# Interface mutations in a minibinder against the flagellar chaperone FliS

## The starting interface

The starting design was an 84-residue helical minibinder, modelled against the helices of the bacterial flagellar secretion chaperone FliS. All structures and binding effects described here were computed, not measured.

Target sequence: MQYANAYQAYQHNRVSVESPAKLIEMLYEGILRFSSQAKRCIENEDIEKKIYYINRVTDIFTELLNILDYEKGGEVAVYLTGLYTHQIKVLTQANVENDASKIDLVLNVARGLLEAWREIHSDELA

Starting binder sequence: MSRREKKAITFALLALAALAKIQERGEIPSSDERAEILLELMRKYGITLEDLRELREHNPEMAGSYDALIRLLEEYEERQRRRS

On binder helix 1, L16 rested against target Y28, L113 and W117, L19 against target L80, and L13 against target A116. Target Y79 was surrounded by binder F11, A15, M62, S65, Y66 and L69. Binder R34, on helix 2, formed a salt bridge with target E75. Each set of mutations was made in the working design, meaning the best binder up to that point.

## Helix 1 and the loop facing target H86

It seemed from the prediction that the M1S+I9S design bound FliS about as strongly as the starting design. Binder M1 had grazed target N108, and I9 on helix 1 had packed against it. Neither serine kept a steady contact, suggesting that these interactions contributed little. The starting sequence remained the working design.

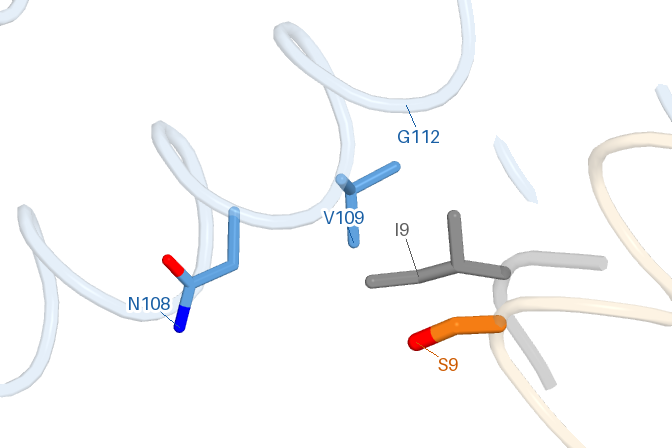
Binder I9S near target N108, V109 and G112, with the old side chain in gray, the new one in orange and target residues in blue. Dashes in these pictures mark polar contacts in a single prediction; a bond that most other predictions lack is treated as absent in the text.

Once E61K+L72M was introduced, binding was expected to fall sharply. Binder loop residue E61 had hydrogen-bonded to target H86 and lain against K89, while L72 on helix 4 had contacted target E75. The variant could not be placed reliably. A lysine beside target K89 might be repelled, but its effect could not be separated from that of L72M.

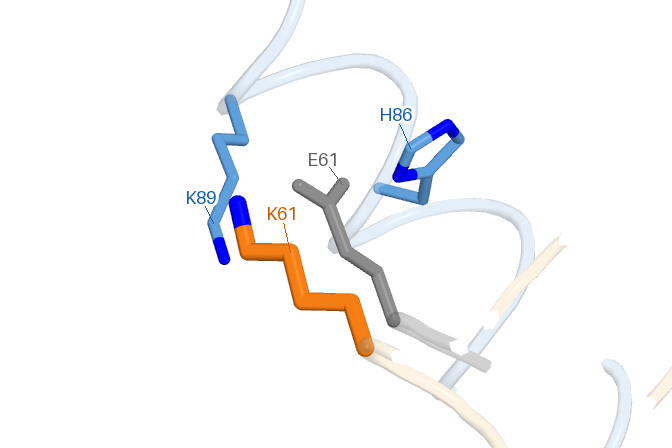
Binder E61K, superimposed on the earlier pose, beside target H86 and K89.

L19R+E61Y was judged a loser for predicted binding, by a wide margin. Binder L19 had met target L80, and E61 had bonded to target H86; no dependable pose emerged for the variant. Burying a charged arginine against a leucine is generally costly and offered one explanation, although the bulky tyrosine in the loop may also have mattered.

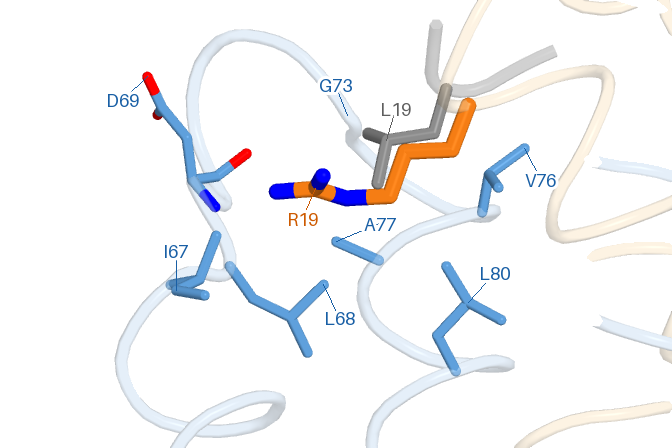
Binder L19R among target L68, G73, V76 and L80.

The F11D+M62N design lost much of its predicted affinity. Binder F11 on helix 1 had leaned on target Y79, and loop residue M62 had covered target Y79, L83 and H86. The new arrangement was uncertain, but both mutations put short polar groups where larger nonpolar ones had been, plausibly leaving this mostly hydrophobic surface poorly covered.

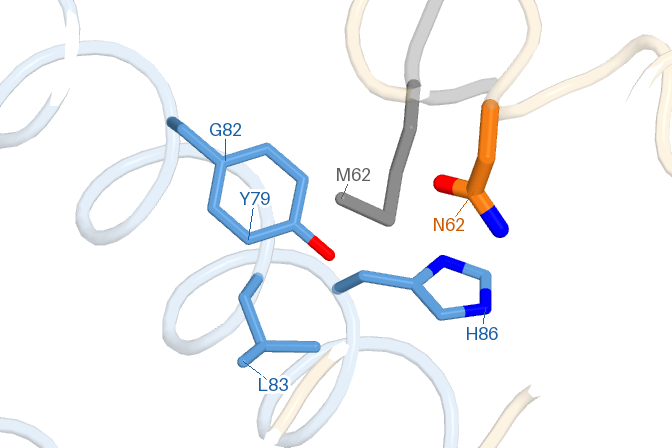
Binder M62N facing target Y79, G82, L83 and H86.

## The surfaces around target E75 and W117

Should M1N+R34H be made, the prediction indicated, recognition of FliS would deteriorate. Binder R34 had lain across target G73 and G74 while pairing with E75. H34 hydrogen-bonded to target E75 and the G73 backbone and touched V76, and binder N1 had no steady partner. Hydrogen bonds from a mostly neutral histidine may have been a poor substitute for the salt bridge, even with new packing elsewhere on target L80 and G82.

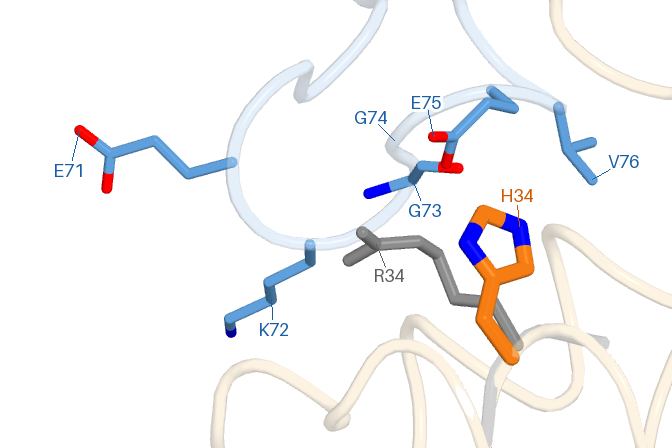
Binder R34H beside the target segment from E71 to V76.

Versus the working design, L16R+S31D was predicted to be much the weaker binder. Binder L16 had occupied the site formed by target Y28, L113 and W117, and S31 on helix 2 had brushed target E75. No reliable pose was obtained. A positive charge in a hydrophobic site and a carboxylate near an acidic residue were both plausible liabilities.

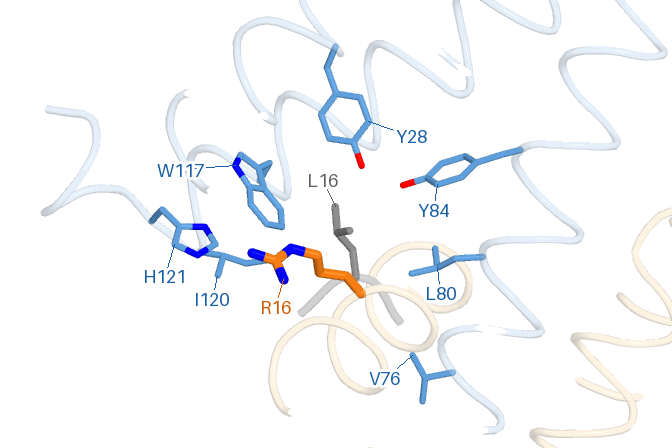
Binder L16R, overlaid on the earlier pose, among target Y28, L80, Y84 and W117.

The I9N+L16W design appeared, as modelled, to bind less strongly than the working design. Binder W16 kept the contact with target W117, reached I24 and L80 and hydrogen-bonded to Y28, but no longer packed on L113. Binder N9 only skimmed target N108 and V109. The large indole may have fitted less well than leucine despite its new contacts, although it was not tested alone.

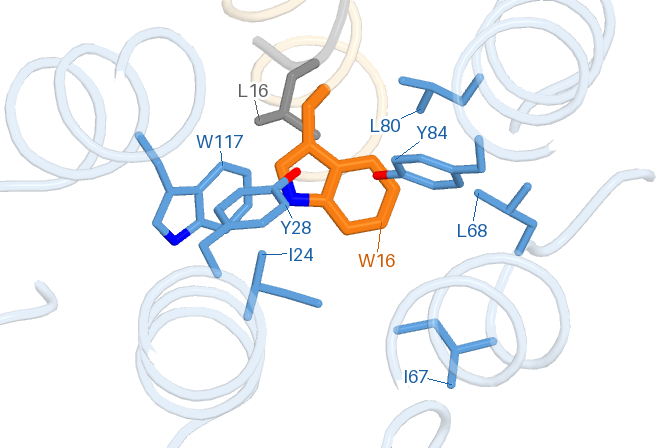
Binder L16W with target I24, Y28, L80 and W117.

With S65W+L69W in place, binding was expected to decrease greatly. Both binder positions lay on helix 4, where S65 had touched target Y79 and L69 had packed on target E75, V76 and Y79. The variant had no well-defined placement. Two tryptophans probably needed more room than this closely packed face allowed.

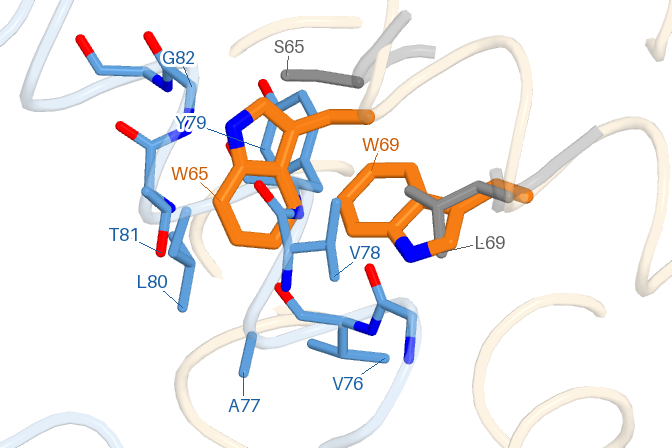
Binder S65W+L69W, laid onto the earlier pose, along target residues E75 to L83.

I9S+L72Q counted as a loser for computed binding. Binder Q72 stayed against target E75 and added a hydrogen bond to it, while S9 lost touch with target N108. Binder A18 and A68 also lost their packing on target V76 and E75, respectively, although binder L16 gained target L80. Because I9S had been tolerated alongside M1S, the polar replacement on helix 4 was the likelier cause. The working design was still the starting sequence.

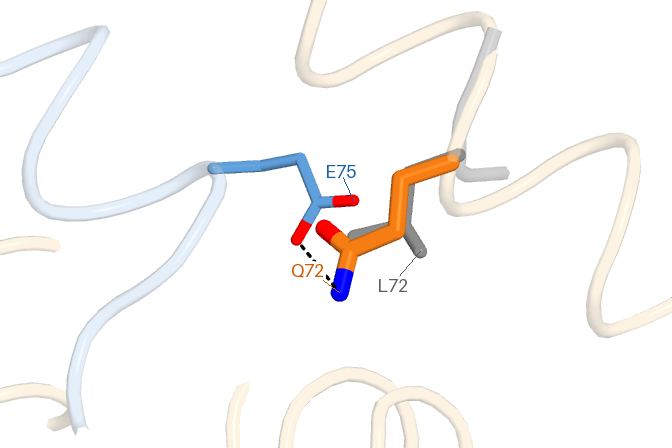
Binder L72Q beside target E75.

## The surface spanning target L83, V109 and A116

The A12E+L13A design gained substantially in predicted affinity and became the working design. On helix 1, A12 had made only glancing contact with target Y79, L83 and L113, whereas E12 packed on target L83 and V109. It formed no salt bridge, so any benefit may have come from its length. Binder A13 merely brushed target G112 and A116, where leucine had packed on A116. Binder I9 gained target V109, and A18 lost target V76. Filling one space while removing bulk next door may have seated the helix better.

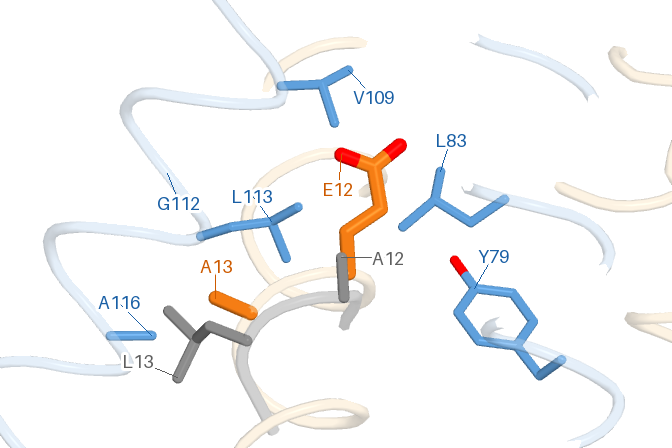
Binder A12E+L13A opposite target L83, V109, G112 and A116.

Were E61D+M62S to be added, recognition was predicted to deteriorate severely. Binder E61 had hydrogen-bonded to target H86, and M62 had spread over target Y79, G82, L83 and H86. D61 and S62 retained only faint contacts with target H86 and, for the serine, G82. Both side chains were shorter, and the loop apparently no longer reached this surface effectively.

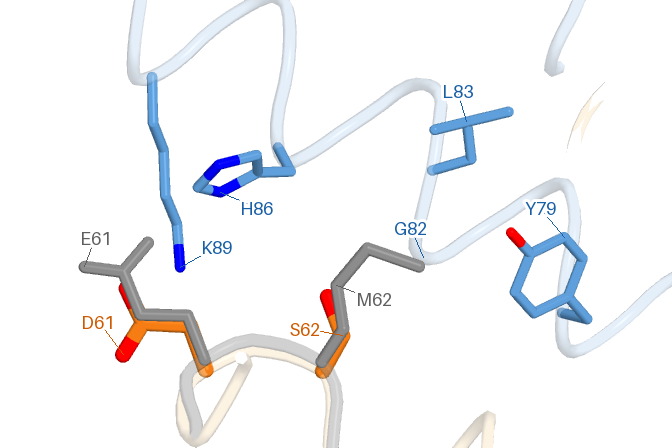
Binder E61D+M62S facing target Y79, G82, L83 and H86.

Compared with the working design, E12W+P29Q was computed to be the weaker binder. Binder W12 retained target L83 and V109 and added packing and a hydrogen bond with Y79. However, Q29 gave up the loop proline's contact with target K72. Binder I22 also lost target K72, I9 lost target V109, and R34 lost a hydrogen bond to the backbone of target E71. These losses may have outweighed the local gains, and either mutation could have been responsible.

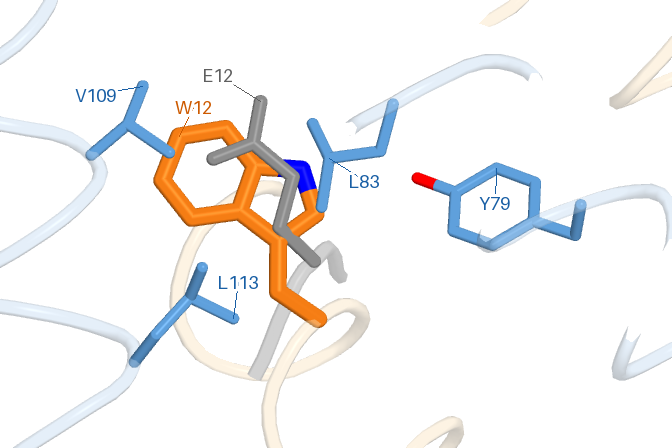
Binder E12W among target Y79, L83, V109 and L113.

It seemed from the model that A13L+N59H bound far less strongly than the working design. Binder loop position 59 had no steady target contact before or after. The restored L13 packed on target A116, and A18 regained target V76, but I9 lost target V109 and R34 lost its hydrogen bonds to the backbone of target E71 and K72. Leucine here may have shifted the binder enough to disturb distant contacts.

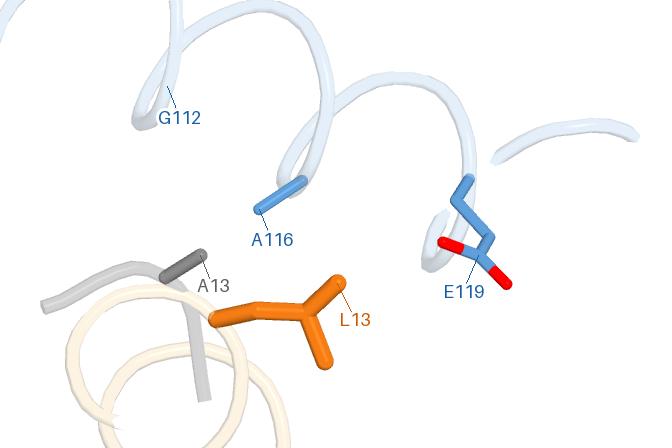
Binder A13L near target G112, A116 and E119.

Once E12L+M62L was considered, binding was expected to stay level, and the working design was retained. Binder L12 kept target L83 and exchanged V109 for L113, which binder I9 also reached. Binder L62 held target L83 and H86 but not Y79 or G82, and E61 lost its hydrogen bond to target H86. Unless the mutations offset each other, neither that bond nor the charge at position 12 appeared essential.

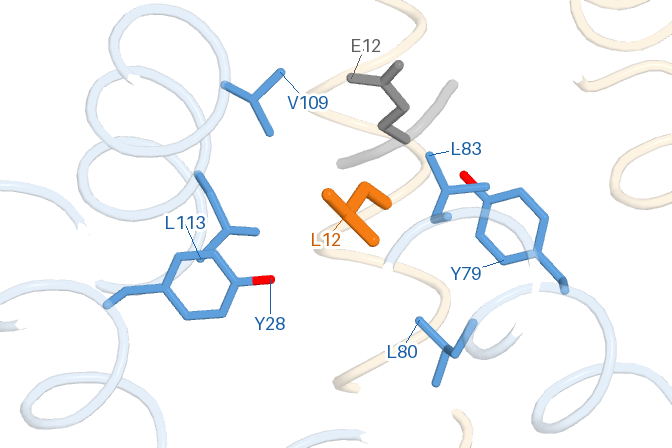
Binder E12L with target Y79, L83, V109 and L113.

## Helices 1 and 4 against target Y79 and A116

I9S+L69K was rated a heavy loser for predicted binding. Binder I9 had contacted target N108 and V109, and L69 had rested on target E75, V76 and Y79. The variant could not be positioned with confidence. Lysine might in principle pair with target E75, but its charge probably suited the neighbouring valine and aromatic ring poorly. I9S may also have cost more in this background than in the starting one.

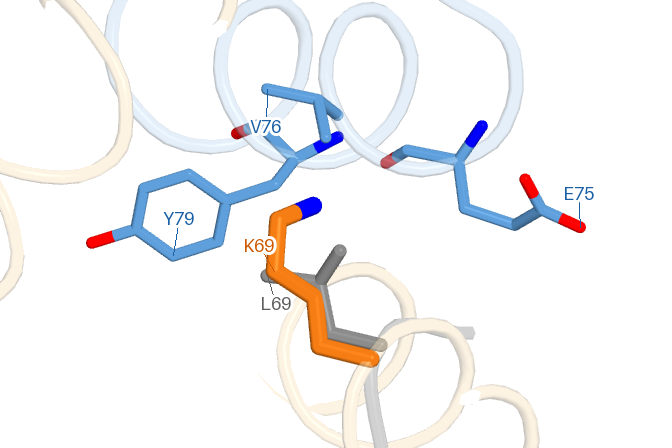
Binder L69K, superimposed on the earlier pose, beside target E75, V76 and Y79.

The A13L+L16Y design suffered a large loss of modelled affinity. Binder Y16 packed on target L80 and W117, giving up the leucine's contacts with target Y28 and L113. Binder L13 again met target A116, and the same I9 and R34 contacts disappeared as with A13L+N59H. That repetition pointed to leucine at position 13 as a shared liability, leaving the tyrosine's contribution unresolved.

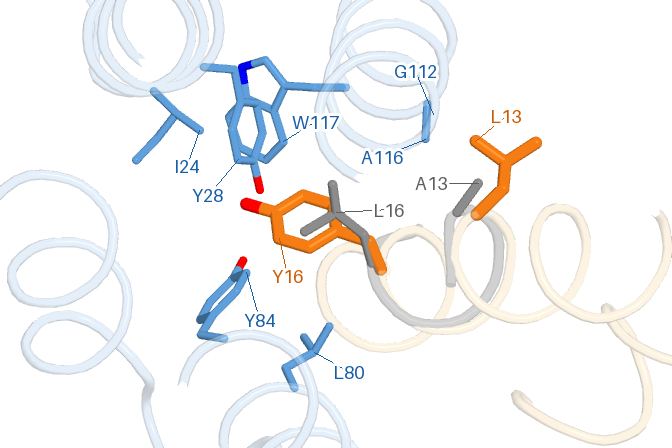
Binder A13L+L16Y opposite target Y28, L80, A116 and W117.

Should F11I+A13Q be introduced, recognition was forecast to improve, and both mutations were carried into the working design. Where A13 had made little contact, Q13 packed on target G112 and A116 and hydrogen-bonded to E115 and the G112 backbone. Glycine leaves its backbone accessible, which may suit a slender side chain ending in an amide. Binder I11 preserved the packing on target Y79, A18 regained target V76, and L69 lost target E75. The new hydrogen bonds were a plausible source of the gain, but F11I could have contributed.

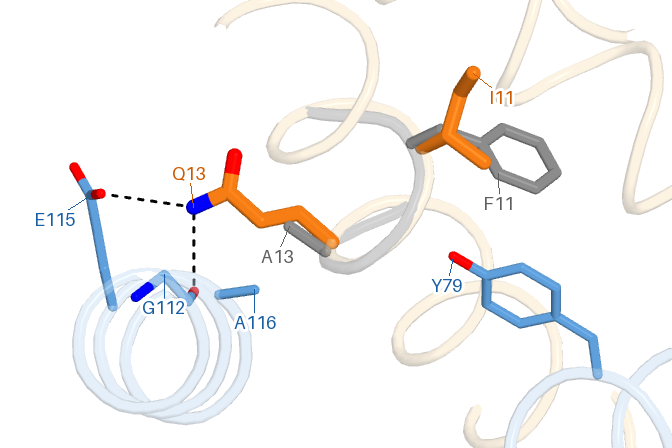
Binder F11I+A13Q with target Y79, G112, E115 and A116.

Versus this working design, Q13S+E27L was predicted to be the weaker binder. Binder S13 kept the hydrogen bond to the backbone of target G112 but lost the packing and the bond to target E115. Binder loop position 27 only grazed target K72, whether glutamate or leucine. Serine was probably too short to reproduce the interactions of glutamine.

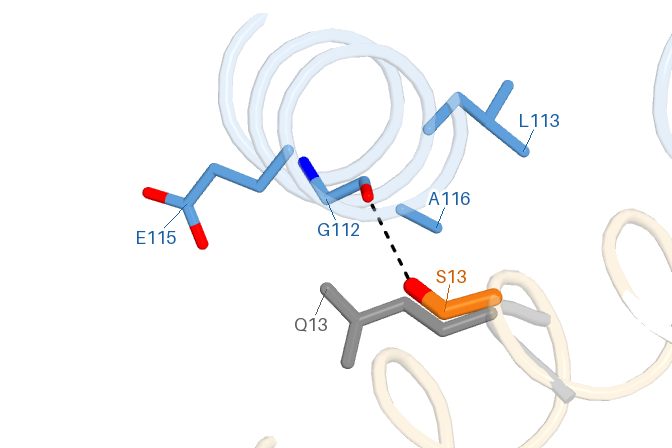
Binder Q13S beside target G112, L113, E115 and A116.

## The assembled interface

The best design overall carried F11I+A12E+L13Q relative to the start. It was predicted to bind far better than the starting design, and its interface was modelled with confidence.

Final binder sequence: MSRREKKAITIEQLALAALAKIQERGEIPSSDERAEILLELMRKYGITLEDLRELREHNPEMAGSYDALIRLLEEYEERQRRRS

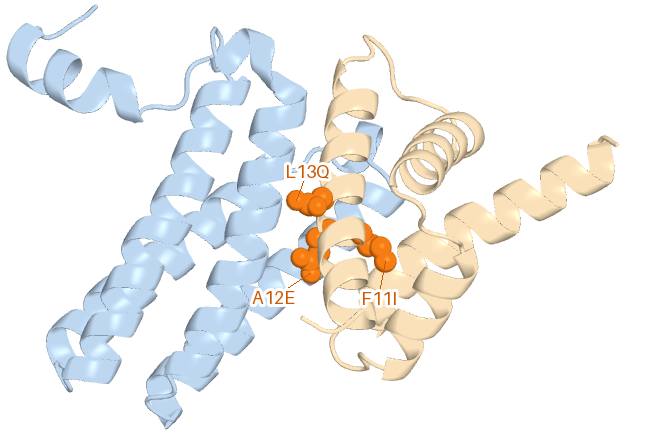
The final complex, with FliS in pale blue, the binder in pale orange and side chains that differ from the start as orange spheres.

The predictions favored a binder that met the nonpolar surface of FliS with medium-sized hydrophobic side chains: L16 against target Y28, L113 and W117, L19 against target L80, L69 against target V76 and Y79, and methionine or leucine at position 62 against target L83 and H86. Phenylalanine or isoleucine served at binder position 11, and glutamate or leucine at position 12. The preferred polar contacts came from Q13, reaching target G112 and E115, and from R34, pairing with target E75 and the nearby backbone.

Because mutations were made in pairs, these individual preferences remained inferences. Within that limit, the predictions argued against charges at binder positions 11, 16, 19 and 69, large aromatics at 16, 65 and 69, short polar residues at 62, and leucine at 13. Added hydrogen bonds did not by themselves signal a better design, particularly when packing or the salt bridge was lost in exchange.